Q: The target is a carboxymuconolactone decarboxylase family protein from Alphaproteobacteria: MPNLLDKDSPLDLRSREIVILRTTANRGCEYEWGVHVAIFGEAAKLTKEQVHATVVDNPTCWTSSELRLIQAVDQLCKQAVLHDNVQEQFITDWDTKEQLEILALVGNYTTISLVANVAGLPSEPFATRFPLKGSG

The starting design is a 90-residue minibinder: DIPYNAKANSNFSSAIFERMLDSMDEQLDILEELYNEVNEEKEEAEEEGEDEELIEELQDLLDAIQILYGVLKEAKDEVKAMYKKWKELQ

Predicted complex (target, then binder):
Amino acid sequence: MPNLLDKDSPLDLRSREIVILRTTANRGCEYEWGVHVAIFGEAAKLTKEQVHATVVDNPTCWTSSELRLIQAVDQLCKQAVLHDNVQEQFITDWDTKEQLEILALVGNYTTISLVANVAGLPSEPFATRFPLKGSG
Amino acid sequence: DIPYNAKANSNFSSAIFERMLDSMDEQLDILEELYNEVNEEKEEAEEEGEDEELIEELQDLLDAIQILYGVLKEAKDEVKAMYKKWKELQ
Repeated sequence: MPNLLDKDSPLDLRSREIVILRTTANRGCEYEWGVHVAIFGEAAKLTKEQVHATVVDNPTCWTSSELRLIQAVDQLCKQAVLHDNVQEQFITDWDTKEQLEILALVGNYTTISLVANVAGLPSEPFATRFPLKGSG
Repeated sequence: DIPYNAKANSNFSSAIFERMLDSMDEQLDILEELYNEVNEEKEEAEEEGEDEELIEELQDLLDAIQILYGVLKEAKDEVKAMYKKWKELQ
């Protein structure tokens, strides 16, 4: 039988991790977000500023296409649809294989986030923590 | 305001993890079966000299199945690791 894992992913590592980090941030899942930052952040060539920006918006640290990807992930997470202008940009920016992988990542990491959150998993000792917001 | 905490008893949370992993395994099996069926159809089309457009469409479908399988397999491995962590905390 062919090995279904022999073929390279359509998305490069950086794009995959942007989608994963933004999805897990949308779901408030510090556990999974932090594991991915710690394991893949450097390999994905994400700066500390960009990692922070997956949680606390900072549009100036992204390229235009990366910002559009983040906007698409946000719409998928919050509304489960892409609005007309975002959809037009999405199909322009990504080929059909990349589009499918992005959708699958958003869906699967939403499920993973819900499970981790409901299970109450504390962060791994090695994992990165969400940026602090001004809690009293 | 009821604080969000994982207050599921160990039996409930264990059942969620196990059922999720079983469901992911079933979905991976379905994707593998679909891949094999489409691949057999593509091989028959190639052997019979069908036109290039059909063969390309079948290859595109194989590629899509492989993408879905890869993402789901990675997700399953992560859920398995989460289940192991959850068990250690019990």

How does it sit?

A: Its second helix makes most of the contacts, running across the target's helices from Lys97 to Ala116 and reaching loops around Leu4 and Pro122. Its first helix adds contacts near the target's N-terminus and Val115. All structures and binding outcomes here are computed predictions, not measurements.

Q: The first trial is Y35H. The binder's Tyr35, in the first helix, rests against the target's Pro2 and Leu4. What happens?

A: Predicted binding is unchanged, so the baseline, the best design so far, stays. Histidine keeps both contacts, suggesting either ring serves.

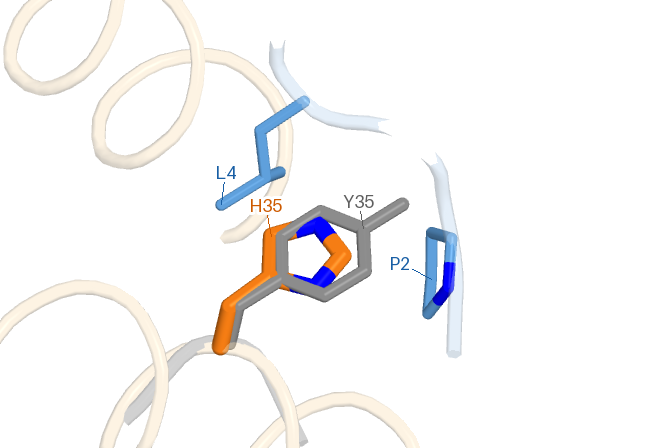
Y35H beside the target's Pro2 and Leu4, with the old side chain gray, the new one orange and target residues blue. Each close-up shows one of several predicted models, with close polar atoms joined by dashes; a bond that most other predictions lack is treated as absent in the text.

Q: And Q59K, in the second helix, where glutamine grazes the target's Lys7?

A: The design is expected to bind about as well, and the baseline stands. Lysine makes no lasting contact.

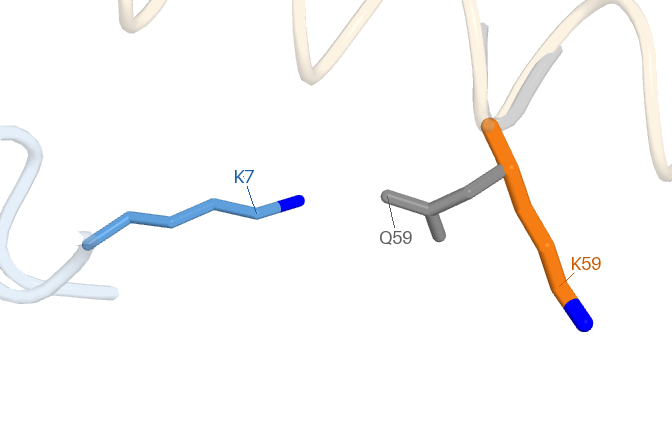
Q59K with the target's Lys7.

Q: What about N36K? This first-helix asparagine brushes the target's Met1 and Pro2.

A: Again no change is predicted, and the substitution is dropped. Lysine finds no steady partner, so the position seems peripheral.

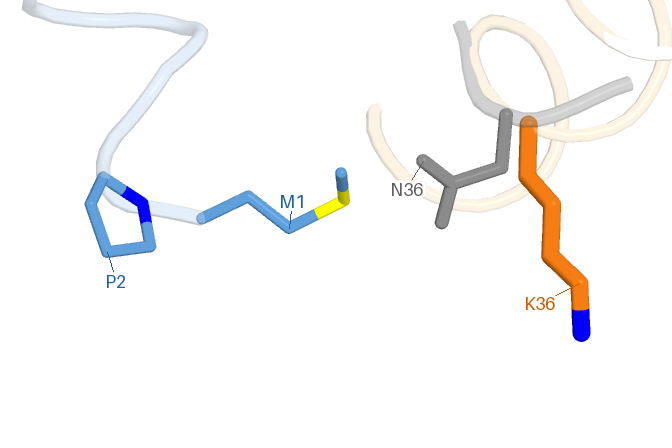
N36K with the target's Met1 and Pro2.

Q: In the second helix, Glu78 hydrogen-bonds to the target's His36 and Tyr109, near the target's like-charged Glu32. What does E78D do?

A: It is expected to make a stronger binder and becomes the baseline. Aspartate keeps both hydrogen bonds and now packs against the target's Glu32. The like charges remain close, so the shorter side chain may simply fit better.

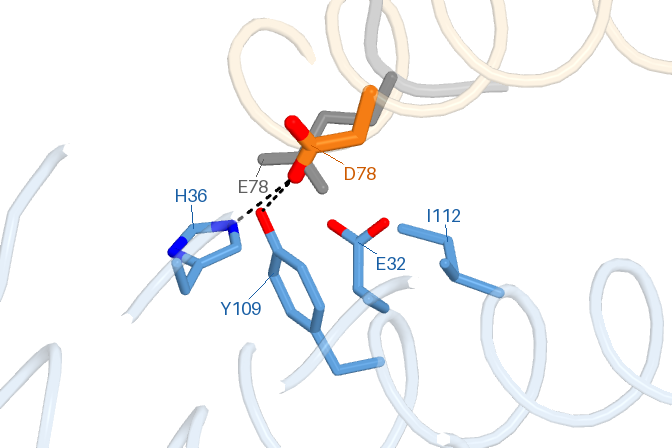
E78D with the target's Glu32, His36, Tyr109 and Ile112.

Q: How about L89M, at the binder's C-terminal end, where leucine touches the target's Pro122?

A: Predicted binding holds level, and leucine stays. Methionine, also hydrophobic, makes the same contact.

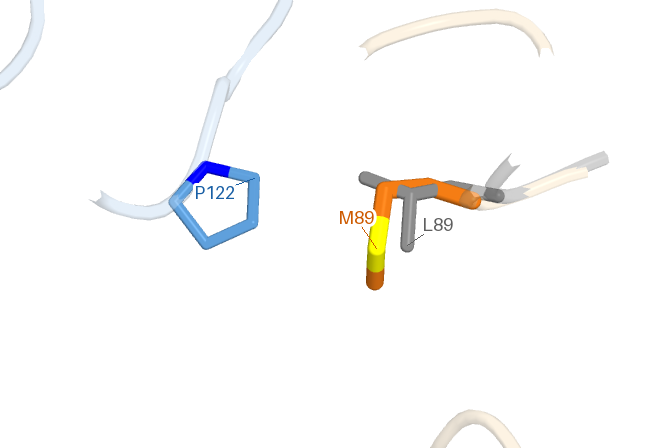
L89M with the target's Pro122.

Q: The binder's Ile67 nestles among the target's Pro10, Lys97, Leu100 and Glu101. What comes of I67K?

A: A much weaker binder is expected, and it is discarded. No reliable bound arrangement emerges. Lysine probably brings charge into a site that relies on nonpolar packing, despite the nearby glutamate.

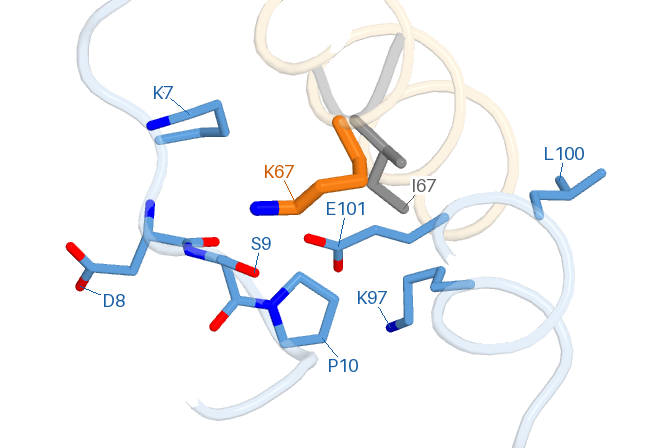
I67K with target residues including Pro10, Lys97, Leu100 and Glu101.

Q: And F12W? Phe12, in a binder loop, lies on the target's Val115, Val118 and Ala119.

A: This is expected to be a weaker binder, so phenylalanine remains. Tryptophan touches the same residues, leaving the loss unexplained by the contacts.

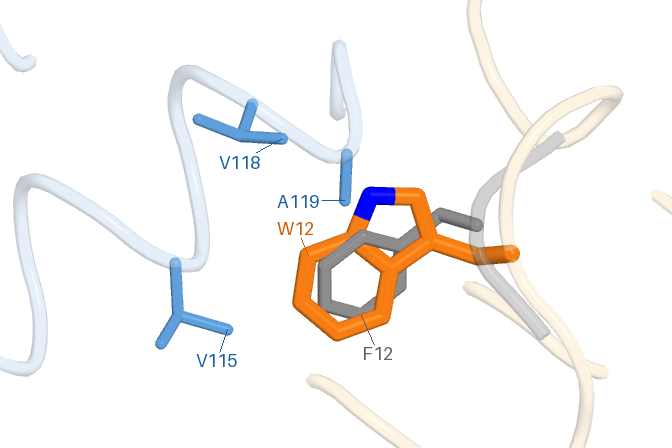
F12W with the target's Val115, Val118 and Ala119.

Q: What of A75N, where the second helix's alanine meets the target's Asn108?

A: Weaker binding is predicted, and alanine is kept. Asparagine also reaches the target's Tyr109 and Ile112, but the binder's Asp78 loses its hydrogen bond to the target's His36. Extra bulk may disturb that neighboring site.

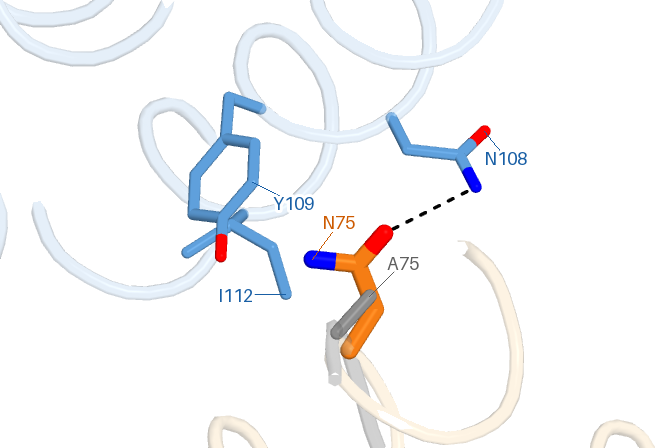
A75N with the target's Asn108, Tyr109 and Ile112.

Q: The binder's own Glu32, in the first helix, skims the target's Met1 and Leu5. Does E32K matter?

A: It is expected to be an equally good binder, leaving the baseline in place. Lysine settles against the target's Leu5, and the charge reversal appears tolerated.

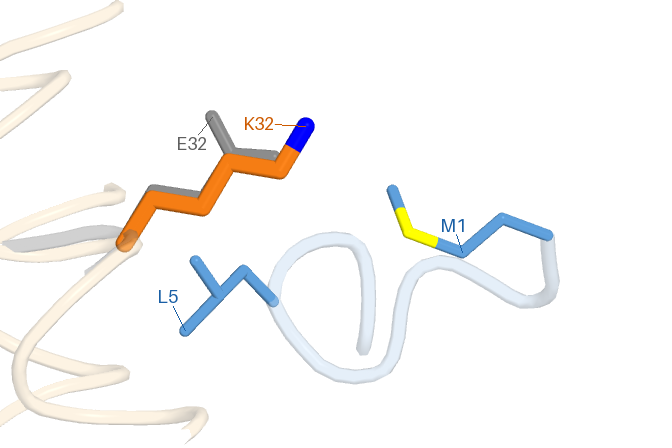
The binder's E32K with the target's Met1 and Leu5.

Q: Next is Q66W+V71L+A81Y+M82R, all in the second helix. Gln66 touches the target's Leu5 and Lys7, and Val71 its Ala104, Leu105 and Asn108. Ala81 grazes its Tyr31 and Glu124, while Met82 contacts its Tyr31, Val115, Ala116 and Leu121. What follows?

A: The combination is expected to be a far weaker binder and is rejected. It has no convincing docked position. Crowding, or arginine's charge in a hydrophobic patch, could be responsible, but no substitution is isolated.

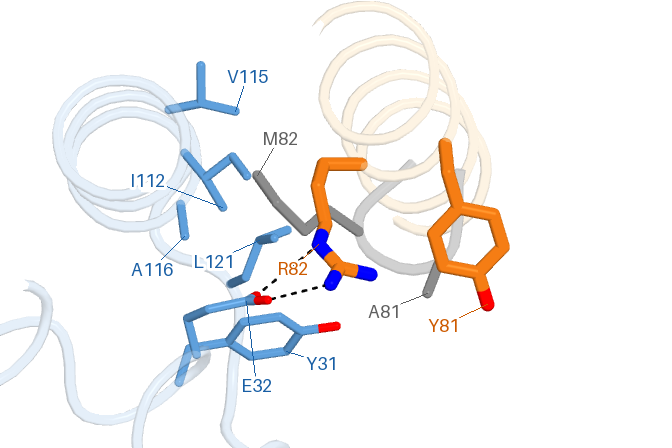
M82R and A81Y with target residues including Tyr31, Val115, Ala116 and Leu121.

Q: And I67T+L72N+A75V+L89M? Ile67 sits in the target's Pro10 site, Leu72 skims its Asn108, Ala75 rests on that same residue, and Leu89 meets its Pro122.

A: Predicted binding weakens, so the baseline holds. Thr67 keeps the target's Pro10 and Glu101 but loses Lys97 and Leu100. Val75 adds the target's Tyr109 and Ile112, as asparagine did, while the other substitutions keep their contacts. Poorer packing at 67 or crowding at 75 would fit the earlier trials, though neither is established.

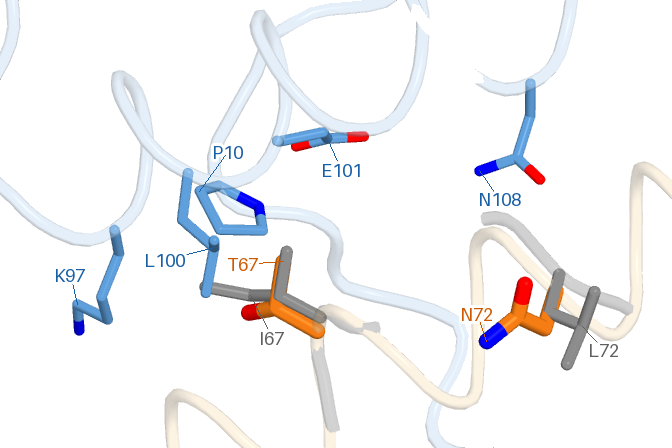
I67T and L72N with the target's Pro10, Lys97, Leu100, Glu101 and Asn108.

Q: Asp78 hydrogen-bonds to the target's His36 and Tyr109, beside the target's Glu32. What does D78Q give?

A: A weaker binder is expected, and aspartate stays. Glutamine removes the like-charge pairing and touches the target's Glu32 and Ile112, but loses both hydrogen bonds. Since glutamate also makes them, a carboxylate here seems worth the repulsion.

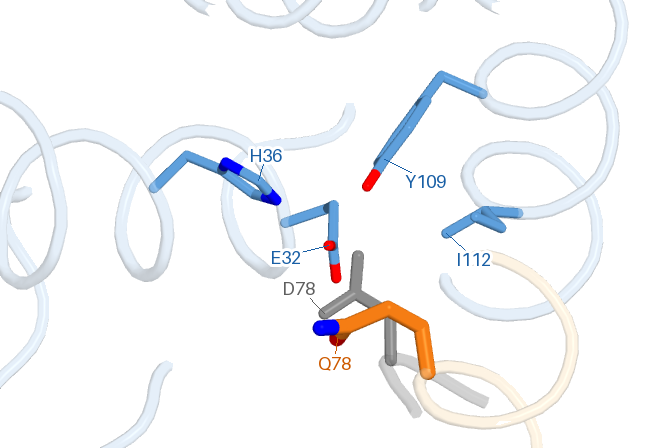
D78Q with the target's Glu32, His36, Tyr109 and Ile112.

Q: Late in the second helix, Lys85 lies against the target's Tyr31, Pro122 and Glu124. How does K85Y fare?

A: It is expected to be a stronger binder and takes over as baseline. Tyrosine keeps those partners, adds the target's Ser123 and Pro125, and hydrogen-bonds to the Ser123 backbone. A broad ring with a polar tip likely suits this proline-rich loop.

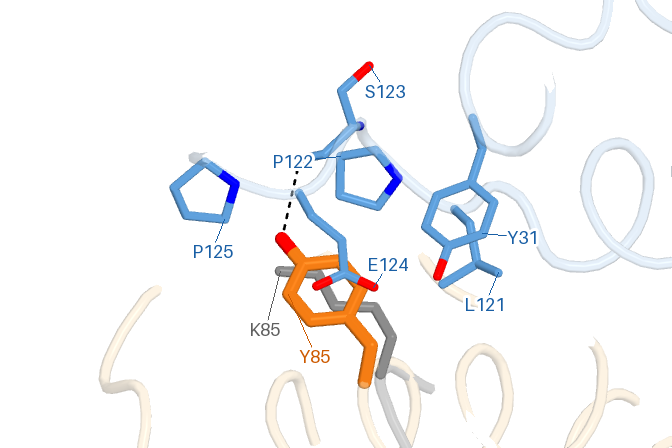
K85Y with the target's Tyr31 and Leu121 through Pro125.

Q: Now E32K+L34A+K73F+V79M. In the first helix, Glu32 touches the target's Met1, and Leu34 has no steady contact. In the second, Lys73 grazes the target's Leu5, and Val79 meets its Ile112. What results?

A: Stronger binding is predicted, and the whole set enters the baseline. Lys32 contacts the target's Leu4, Phe73 packs against its Leu5, and Met79 spans its Ile112 and Val115, while Ala34 makes no steady contact. The binder's Asn9 and Phe12 also gain packing on the target's Ala119. Added hydrophobic contact is a plausible cause, since E32K alone was neutral, but credit cannot be divided.

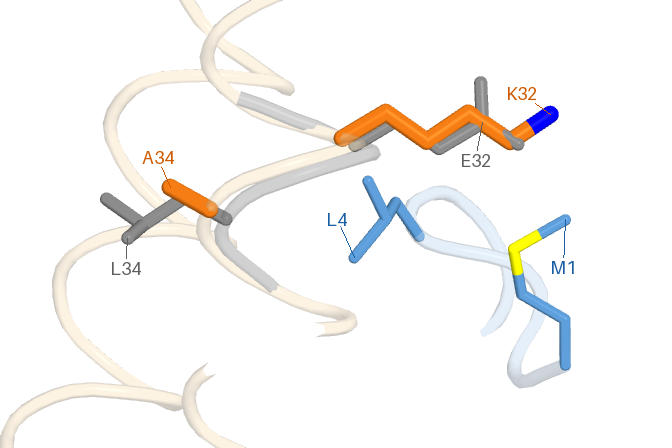
The binder's E32K and L34A with the target's Met1 and Leu4.

Q: What about Y35K+N36K+G70D+L89K? Tyr35 touches the target's Leu4, Asn36 has no steady partner, Gly70 skims the target's Leu5, and Leu89 meets its Pro122.

A: This is expected to be a weaker binder and is set aside. Lys35 and Lys36 lack steady contacts, while Asp70 and Lys89 keep their predecessors' partners. The binder's Lys32 loses the target's Leu4, and its Asn9 loses packing and a backbone hydrogen bond with the target's Ala119. Losing the ring at 35 may contribute, though that is not isolated.

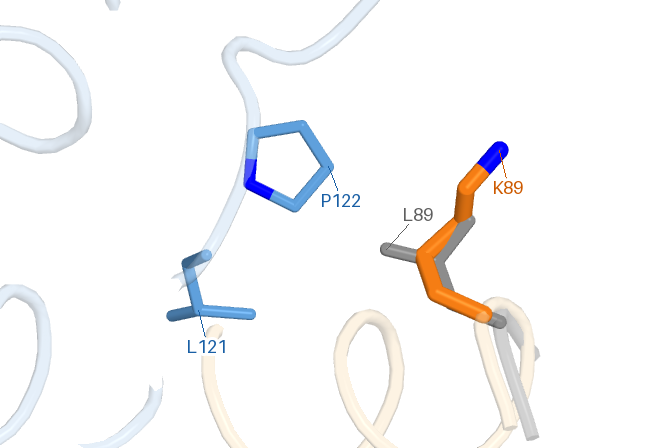
L89K with the target's Leu121 and Pro122.

Q: And D63W+Y69M+M82Y+W86Y, in the second helix? Asp63 forms a salt bridge with the target's Lys97, and Tyr69 covers its Leu4 and Leu5. Met82 fills the patch around the target's Val115, and Trp86 rests on its Leu121.

A: A much weaker binder is expected, so the baseline stays. No dependable complex emerges. Removing the bridging charge while reshaping hydrophobic contacts may be too disruptive, but individual effects are unknown.

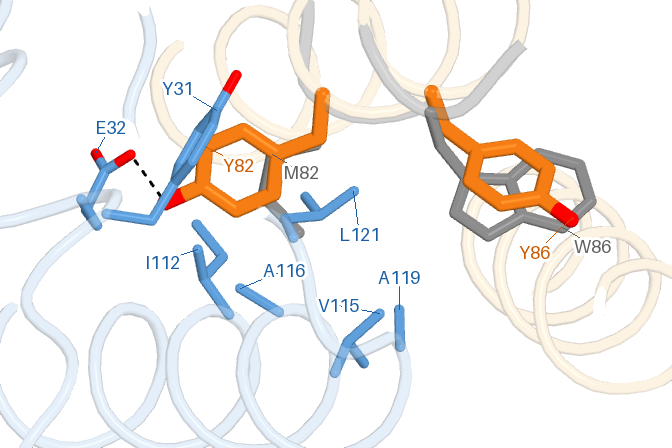
M82Y and W86Y with target residues including Tyr31, Ile112, Val115 and Leu121.

Q: Which design is best overall?

A: The one carrying E32K+L34A+K73F+E78D+V79M+K85Y, expected to be a far stronger binder than the start: DIPYNAKANSNFSSAIFERMLDSMDEQLDILKEAYNEVNEEKEEAEEEGEDEELIEELQDLLDAIQILYGVLFEAKDDMKAMYKYWKELQ

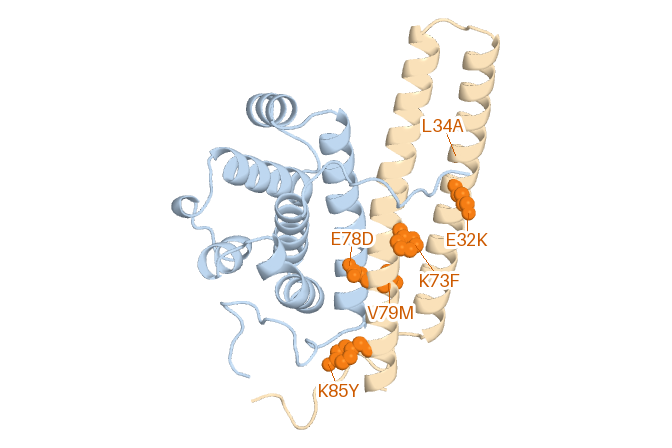
The final complex, with the target pale blue, the binder pale orange and side chains that differ from the start as orange spheres.

Q: What does this target want from a binder?

A: The predictions favor a second helix with hydrophobic isoleucine at 67, small alanine at 75, aspartate at 78 for the target's His36 and Tyr109, and tyrosine at 85 for the target's Pro122 loop. In the binder's own loop, Phe12 is preferred over tryptophan.

With support only from combined substitutions, they also favor adding Phe73 and Met79 and keeping Val71, Met82, Tyr69, Trp86 and the Asp63 salt bridge. Binder positions 32, 35, 36, 59 and 89 tolerate the single changes tried. The predictions discourage lysine at 67, extra bulk at 12 or 75, and giving up the hydrogen bonds at 78 to relieve charge repulsion.